The starting design was an antibody Fv, with a heavy chain (HC) and a light chain (LC), set against a largely helical face of a DUF6965 family protein from Mucilaginibacter endophyticus. Nothing here was measured: every structure and every effect on binding is a prediction.

Target: MTVDELQDFFSKVKLEGPIQLGPGEQIVNPDIFLEGHFNVVKNYGTDSQMSVPFIARLTKVYNLIKAGQVSVIYLE

Starting design: VH: QVQLQQPGAELVKPGASVKLSCKASGYYFTDNRMNWVKQRPGQGLEWIGNIFPLKGKINYNEKFKRKATLTVDTSSSTAYMQLSSLTSDDSAVYYCVRLRMFPPADAYWGQGTLVTVSA VL: DIVMTQAAPSVSVTPGESVSISCRSSKSLVDFDGDNRLYWFLQRPGQSPQLLIYRASSRASGVPDRFSGSGSGTAFTLRISRVEAEDVGVYYCLQNYQYPYTFGAGTKLELK

Predicted structure:
């Protein structure tokens, strides 16, 4: 998925926290997580080394949602 | 460069309301939460709440939920906080603050608005 | 709510000496990425607060290297080496791990 596709997807859902990413890895506030991660990518660009781990974490959350492991509410 | 411009002072009567402004420049206003912080004279700092301008999402400190109302005008890159039913306990300096958790992590404070509630 | 405790309301230091200021949180501030959601600010007399340290240990741009942050989880320390007159003011810690965001009560640094 491209960053634009991730942004489009996350604009249409509401994530409820906390979200468990793994042992000891918890997203307490999904809104702050999403807002901050896309902001990093916007500030540094999709090709920047700075953005790589942020895109990876966005993709991980997306994949957890698609696997049914993270609950979301779809917005109209 | 990031700047947050606030008026220096407001003198208001008890029971009235005041709407404080914070004009932002030097960054993408819509993509960054604006925080508000209270400081009584000679005292510490209290977080009031924040607003995400793009979607209008607000988080309030429960202590201020009935006192403060946060809004934005994205066309002018300006955040507002309205304080209602003013009492002497509301006399304080009020700061707007842009806090960034993720890179480039930083914090920028306005110069503050001194609100004085006096009969 | 996360309680942020700065046990010392003030510290006095001779110019050129070092000082440490502590901050404790009632809950771990370690986030999903292993970073601590802890800021240190300095408020000089008559000024707005300014950022010194973010993520517990990272210095903000333009902050001298004589300021250093350390600690993790619930216990954090700001160390100031070779204290200068311009370092006088009140030091605050802030957590932004969860809402509501909360500050410590502040520690005033004074020169002897």
């Amino acid at each position: 998925m491209t960053v634009d596709e991730l942004q489009d997807f996350f604009s249409k859902v509401k994530l409820e926290g906390p979200i468990q990413l793994g042992p000891g890895e918890q997203i307490v506030n999904p809104d702050i997580f999403l807002e901050g991660h896309f902001n990093v990518v916007k500030n540094y660009g999709t090709d920047s080394q700075m953005s790589v781990p942020f895109i990876a974490r966005l993709t991980k959350v997306y994949n957890l949602i698609k696997a049914g492991q993270v609950s979301v509410i779809y917005l109209e | 460069q990031v700047q947050l411009q606030q008026p220096g002072a407001e003198l208001v009567k008890p029971g009235a309301s005041v709407k404080l402004s914070c004009k932002a420049s030097g960054y993408y206003f819509t993509d960054n939460r604006m925080n508000w912080v209270k400081q009584r004279p000679g005292q510490g700092l209290e977080w009031i709440g924040n607003i995400f301008p793009l979607k209008g999402k607000i988080n309030y400190n429960e202590k201020f939920k009935r006192k403060a109302t946060l809004t934005v005008d994205t066309s002018s890159s300006t955040a507002y906080m309205q304080l209602s039913s003013l009492t002497s306990d509301d006399s304080a300096v009020y700061y707007c603050v842009r806090l960034r958790m993720f890179p480039p992590a930083d914090a920028y404070w306005g110069q503050g608005t001194l609100v004085t509630v006096s009969a | 709510d996360i309680v942020m405790t700065q046990a010392a309301p003030s510290v006095s230091v001779t110019p050129g000496e070092s000082v440490s200021i502590s901050c404790r949180s009632s809950k771990s501030l370690v986030d999903f990425d292993g970073d601590n959601r802890l800021y240190w600010f300095l408020q000089r007399p008559g000024q707005s607060p300014q950022l010194l340290i973010y993520r517990a240990s990272s210095r903000a741009s333009g902050v001298p290297d004589r300021f250093s942050g350390s600690g993790s989880g619930t216990a954090f320390t700001l160390r100031i080496s070779r204290v200068e007159a311009e370092d006088v003011g009140v030091y605050y810690c802030l957590q932004n791990y969860q809402y509501p965001y909360t500050f410590g009560a502040g520690t005033k640094l004074e020169l002897k």

Residues are numbered sequentially along each chain, not by an antibody scheme. In the third HC loop, M101, F102, P103 and P104 covered a mostly hydrophobic patch that included target I32, Y44, M50 and F54. HC D31, R33 and K57 formed salt bridges with target K42, E35 and D31, respectively. LC F32 nestled among target I27, F33, H37 and R57, while LC Y97 and Y99 rested against target V28, N29 and I32. This design was the first baseline, and each candidate was made from, and compared with, the best design so far.

The first candidate was HC K55R, in the second HC loop, where the lysine only grazed target S11. Given this swap, the antibody was predicted to bind better, and the candidate became the baseline. The arginine also just grazed S11. It kept the positive charge and offered more hydrogen-bond donors, but the contacts did not explain the gain.

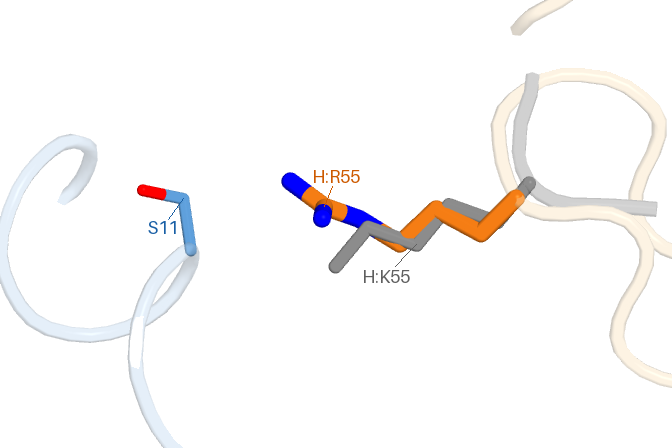
HC K55R beside target S11, with the old side chain in gray, the new one in orange and target residues in blue. Throughout, dashed lines are the polar contacts of just the one model drawn; a bond that most other predictions lack is treated as absent in the text.

HC P103E put a glutamate in place of the proline lying against target Y44, M50 and F54. Compared with the baseline, this candidate showed a large loss of predicted affinity and was dropped. It could not be placed reliably on the target. Pressing a charge against hydrophobic side chains was probably costly, and the loop may also have missed the stiffness of proline.

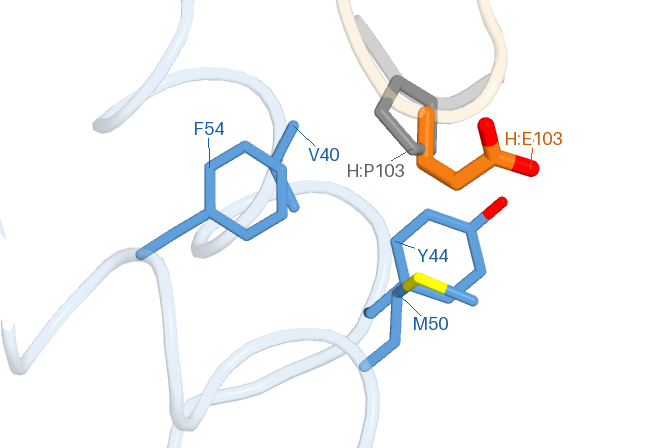
HC P103E with target V40, Y44, M50 and F54.

HC R55G removed the side chain that brushed target S11. What it did, basically, was cut predicted binding sharply, so the arginine stayed. No dependable pose emerged. So faint a contact hardly accounted for the drop, though glycine may have loosened a loop that carried other interface residues.

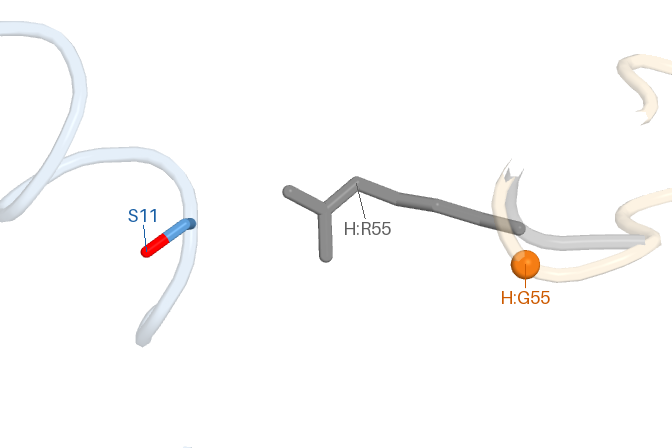
HC R55G overlaid on the baseline pose, near target S11.

HC D31G took away an aspartate in the first HC loop that leaned on target K42 and paired with its charge. With this swap, the antibody was expected to bind far worse, and the baseline stood. Its position on the target became uncertain. Glycine cannot form a salt bridge, which was the simplest explanation.

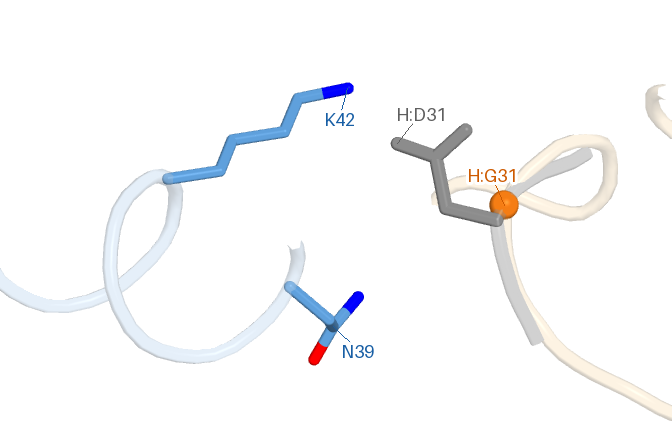
HC D31G overlaid on the baseline pose, with target N39 and K42.

HC R33N put a short, neutral amide in place of the arginine that touched target I32 and formed a salt bridge with target E35. Against the baseline, the candidate showed a gain in predicted affinity, and the swap was carried forward alongside HC K55R.

The asparagine sat against target E35 and hydrogen-bonded to it, with a backbone hydrogen bond as well. Contacts shifted elsewhere too. HC F52 now reached target D31 and I32, and HC R55 formed a hydrogen bond to the backbone of target S11, although LC Y99 lost touch with target I32. The shorter side chain may have let the neighboring loop settle closer while still giving E35 a polar partner. An exposed salt bridge competes with water, so well-placed neutral hydrogen bonds can be worth more.

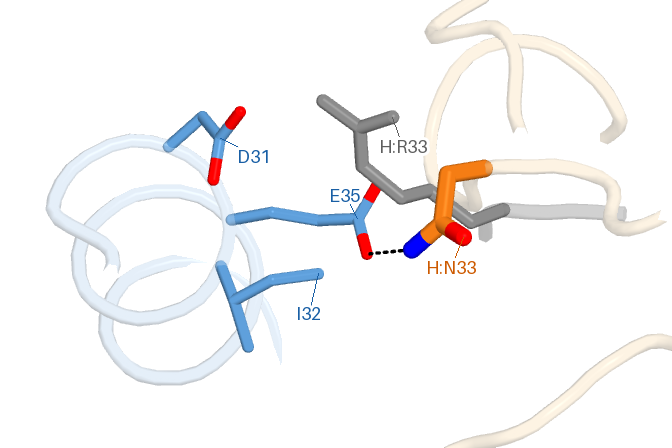
HC R33N with target D31, I32 and E35.

HC F102I replaced the aromatic ring lying across target I32, G36, H37 and F54. Its effect was to reduce computed binding greatly, and the phenylalanine was kept. The candidate had no trustworthy pose. A glycine such as target G36 leaves a shallow hollow on a helix, which a flat ring probably filled better than a shorter, branched side chain could.

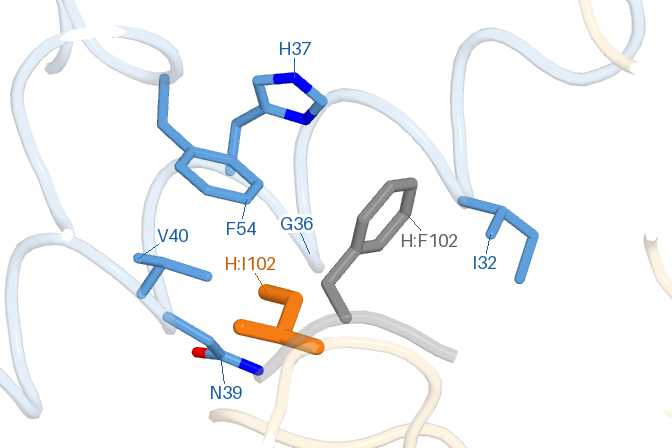
HC F102I overlaid on the baseline pose, with target I32, G36, H37, N39, V40 and F54.

HC Y28P changed the tyrosine that rested against target K42. Given proline there, the antibody was predicted to bind much worse, so the swap was discarded. The proline made no lasting contact with the target. Farther off, the backbone hydrogen bond between LC Y97 and target N29 disappeared, as did the packing of LC Y99 against target D31. Losing the ring, or constraining the backbone, may have tilted the whole antibody.

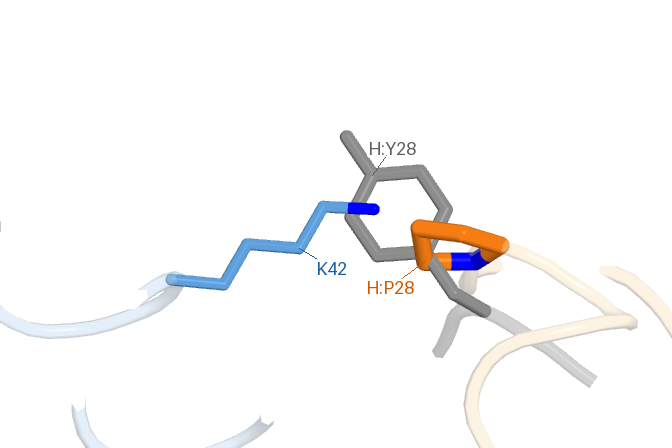
HC Y28P with target K42.

HC F52L swapped in leucine for the ring that now spanned target D31, I32 and E35. Relative to the baseline, modelled affinity fell steeply, and the candidate was set aside. No clear binding arrangement was found. Leucine is also hydrophobic, but it probably lacked the breadth to cover this turn of the target helix.

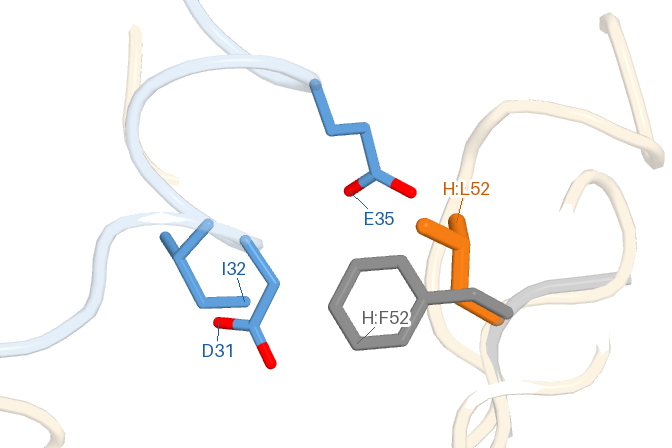
HC F52L overlaid on the baseline pose, with target D31, I32 and E35.

LC Y99L altered the third LC loop, where the tyrosine touched target N29 and D31 and hydrogen-bonded to the latter. What this did was weaken predicted binding severely, leaving the baseline in place. The new contacts could not be read with confidence. Leucine has neither a ring nor a hydroxyl, and either loss could have mattered.

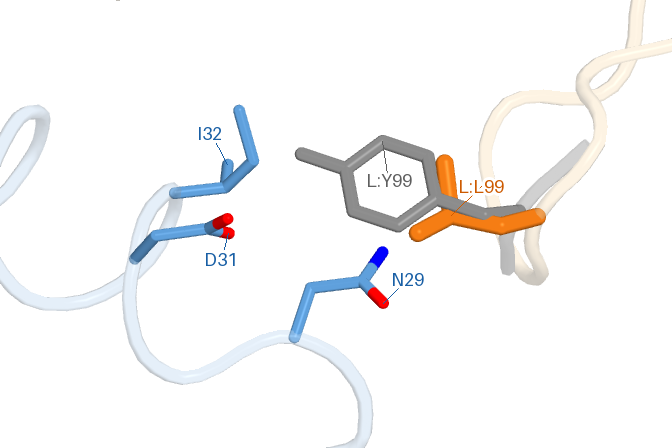
LC Y99L overlaid on the baseline pose, with target N29, D31 and I32.

HC Y28K put a lysine where the tyrosine met target K42. With this swap, the antibody was expected to bind far more weakly, and the tyrosine remained. The candidate found no convincing pose. Repulsion between the lysines may have contributed, but uncharged proline had also done badly, which pointed to the missing ring as a shared cause.

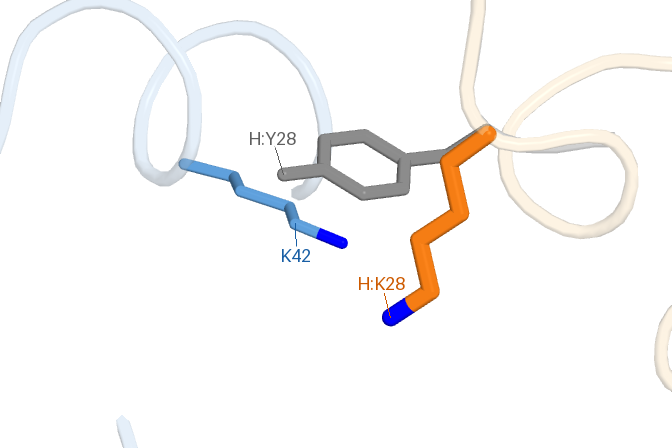
HC Y28K overlaid on the baseline pose, with target K42.

HC P103V offered valine to target Y44, M50 and F54, the proline's partners. Compared with the baseline, the candidate lost a great deal of predicted affinity and was not kept. Its placement was unresolved. Since a hydrophobic replacement had now failed along with a charged one, proline's compact shape or its hold on the backbone probably mattered in its own right.

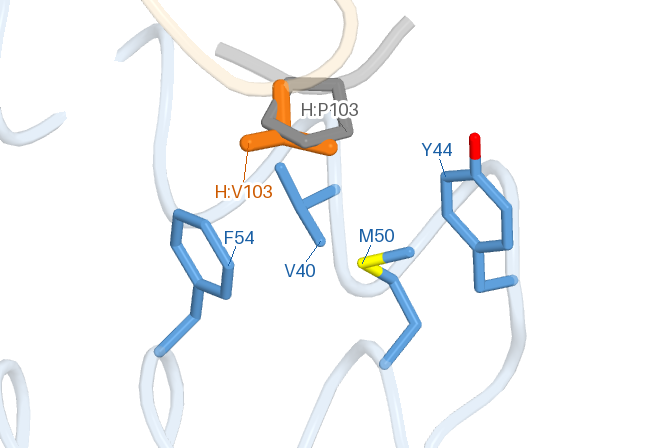
HC P103V overlaid on the baseline pose, with target V40, Y44, M50 and F54.

HC M101L exchanged the methionine touching target I32 for a residue of similar size. In essence, it reduced computed binding by a wide margin, so methionine stayed. There was no reliable pose to inspect. A flexible, unbranched chain may have fitted a space that leucine's fork could not.

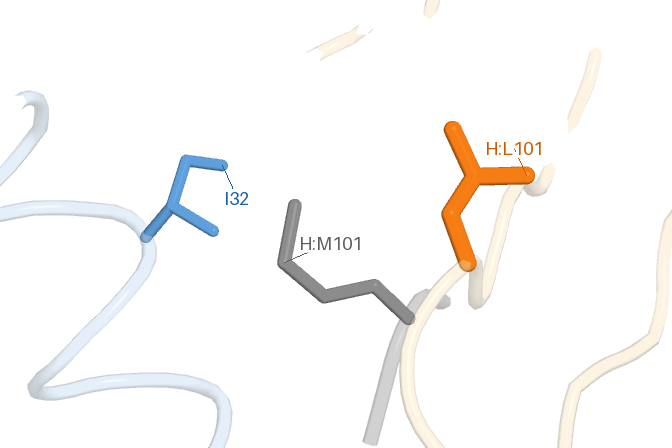
HC M101L overlaid on the baseline pose, with target I32.

HC R55P replaced the arginine, which by now lay against target S11 and hydrogen-bonded to its backbone. Given this swap, the antibody was predicted to bind far worse, and the baseline held. How it would sit was unclear. Proline, like glycine earlier, lacked the long, positively charged side chain, and both could plausibly have reshaped the loop.

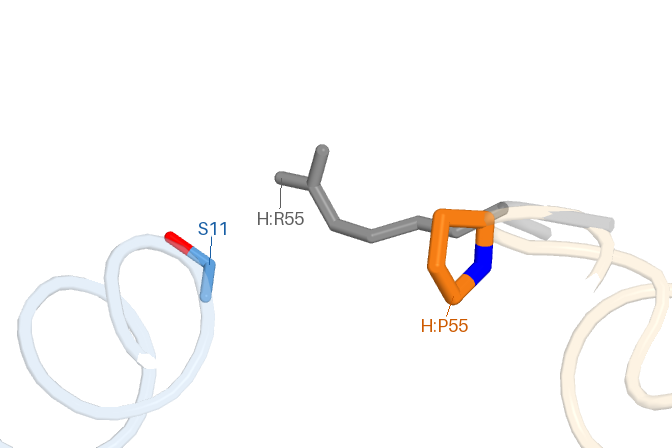
HC R55P overlaid on the baseline pose, near target S11.

LC F32W enlarged the ring in the first LC loop that sat among target L21, I27, F33, H37 and R57. Next to the baseline, this candidate showed a large drop in modelled affinity and was rejected. The tryptophan kept all those partners except L21. Elsewhere, HC K57 picked up target K14, but HC F52 lost target I32, and HC F102 lost target H37 and F54. The bulkier ring seemed to have acted as a wedge, keeping most of its own contacts while lifting the HC rings away from theirs.

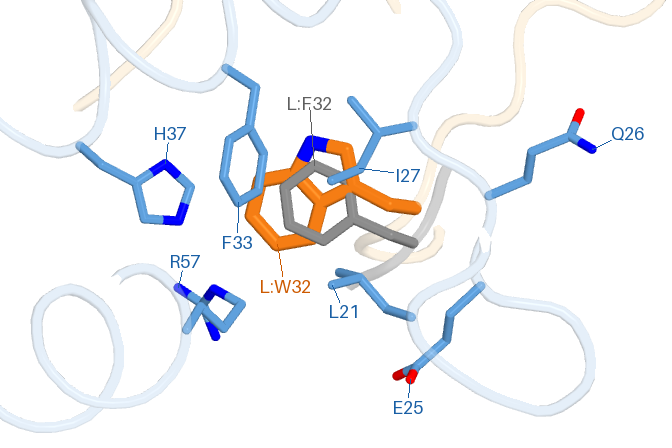
LC F32W with target L21, E25, Q26, I27, F33, H37 and R57.

HC Y28H put a smaller, more polar ring in place of the tyrosine on target K42. What it did was lower predicted binding steeply, so tyrosine was retained. Histidine held no consistent contact with the target. HC N33 also stopped packing against target E35, and the backbone hydrogen bond between LC Y97 and target N29 was lost. Taken with proline and lysine, this suggested that K42 was best met by a ring with tyrosine's size and reach.

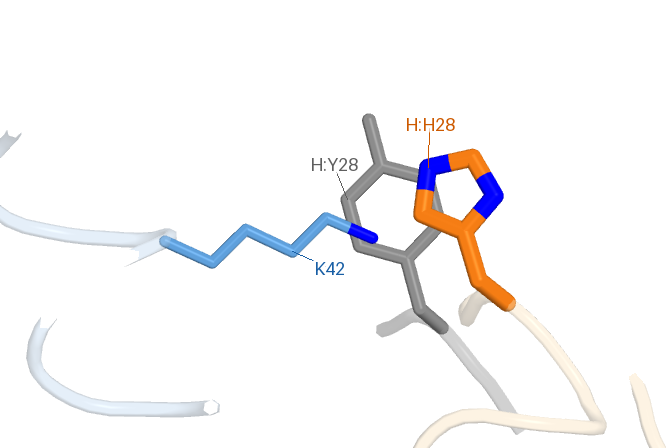
HC Y28H with target K42.

HC N59S shortened an asparagine in the second HC loop that hydrogen-bonded to target D31. With serine there, the antibody was expected to bind much less well, and the swap was left behind. No firm pose was obtained. Serine can also donate a hydrogen bond, but it may have been too short to reach the aspartate.

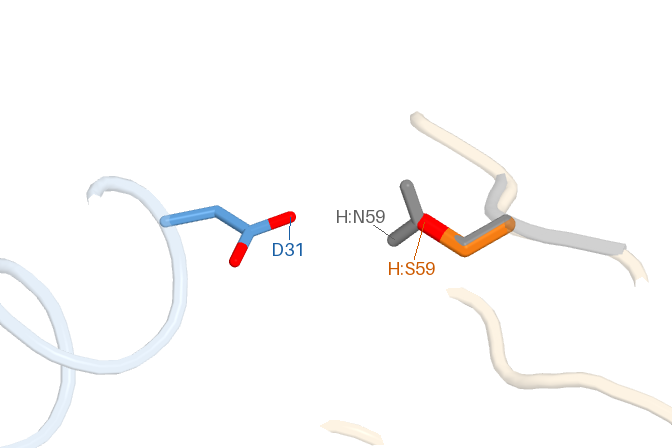
HC N59S overlaid on the baseline pose, with target D31.

LC Y99R introduced a positive charge where the tyrosine touched target N29 and hydrogen-bonded to target D31. In comparison with the baseline, predicted affinity was far lower, and the candidate was dropped. Its pose was too uncertain to show any salt bridge. Target D31 was already paired with HC K57, so another charge probably offered little in return for the lost ring.

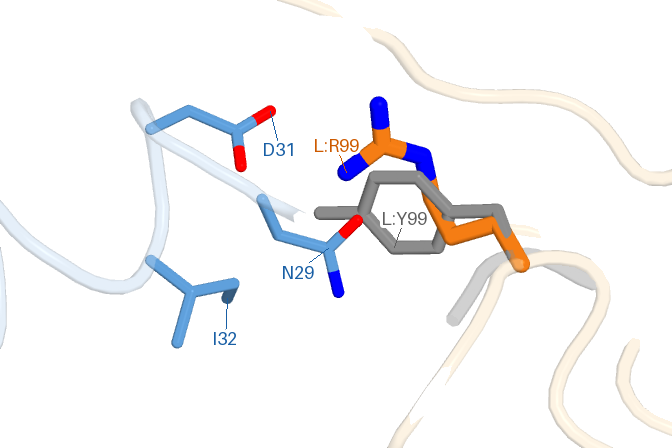
LC Y99R overlaid on the baseline pose, with target N29, D31 and I32.

LC Y99S kept a hydroxyl but removed the ring lying against target N29 and D31. Basically, it cut computed binding heavily, and the baseline was unchanged. This candidate could not be positioned with confidence either. With leucine, arginine and serine all falling short, tyrosine's likely advantage was a ring that both packed against the target and held a hydroxyl within reach of its D31.

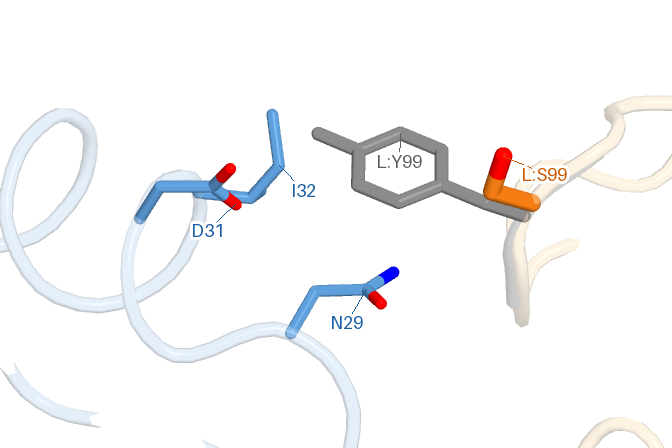
LC Y99S overlaid on the baseline pose, with target N29, D31 and I32.

The best design overall was HC R33N/K55R, with the LC unchanged. It was predicted to bind better than the start, though its modelled interface was only moderately confident.

Final design: VH: QVQLQQPGAELVKPGASVKLSCKASGYYFTDNNMNWVKQRPGQGLEWIGNIFPLRGKINYNEKFKRKATLTVDTSSSTAYMQLSSLTSDDSAVYYCVRLRMFPPADAYWGQGTLVTVSA VL: DIVMTQAAPSVSVTPGESVSISCRSSKSLVDFDGDNRLYWFLQRPGQSPQLLIYRASSRASGVPDRFSGSGSGTAFTLRISRVEAEDVGVYYCLQNYQYPYTFGAGTKLELK

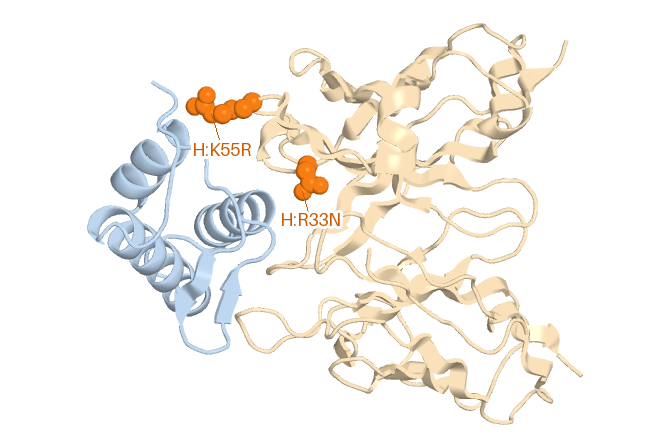
The whole final complex, with the target in pale blue, the antibody in pale orange and the side chains that differ from the start as orange spheres.

For this target, the predictions favored a closely fitted hydrophobic core: HC M101 and F52 on target I32, HC F102 over target G36, HC P103 against target Y44, M50 and F54, and LC F32 beside target I27 and F33. HC P104, HC K57 and LC Y97 also made contacts but were never swapped.

Around that core, they favored tyrosine at HC 28 and aspartate at HC 31 for target K42, a short amide at HC 33 for target E35, and arginine at HC 55 near target S11. Target D31 was best served by keeping the hydrogen bonds from HC N59 and LC Y99. The things to avoid, by these predictions, were resizing or removing the interface rings, replacing HC P103, and putting glycine or proline at the tested sites in the first two HC loops. Even mild-looking swaps such as HC M101L and N59S carried large predicted costs, so exact shape and reach appeared to matter as much as chemical class.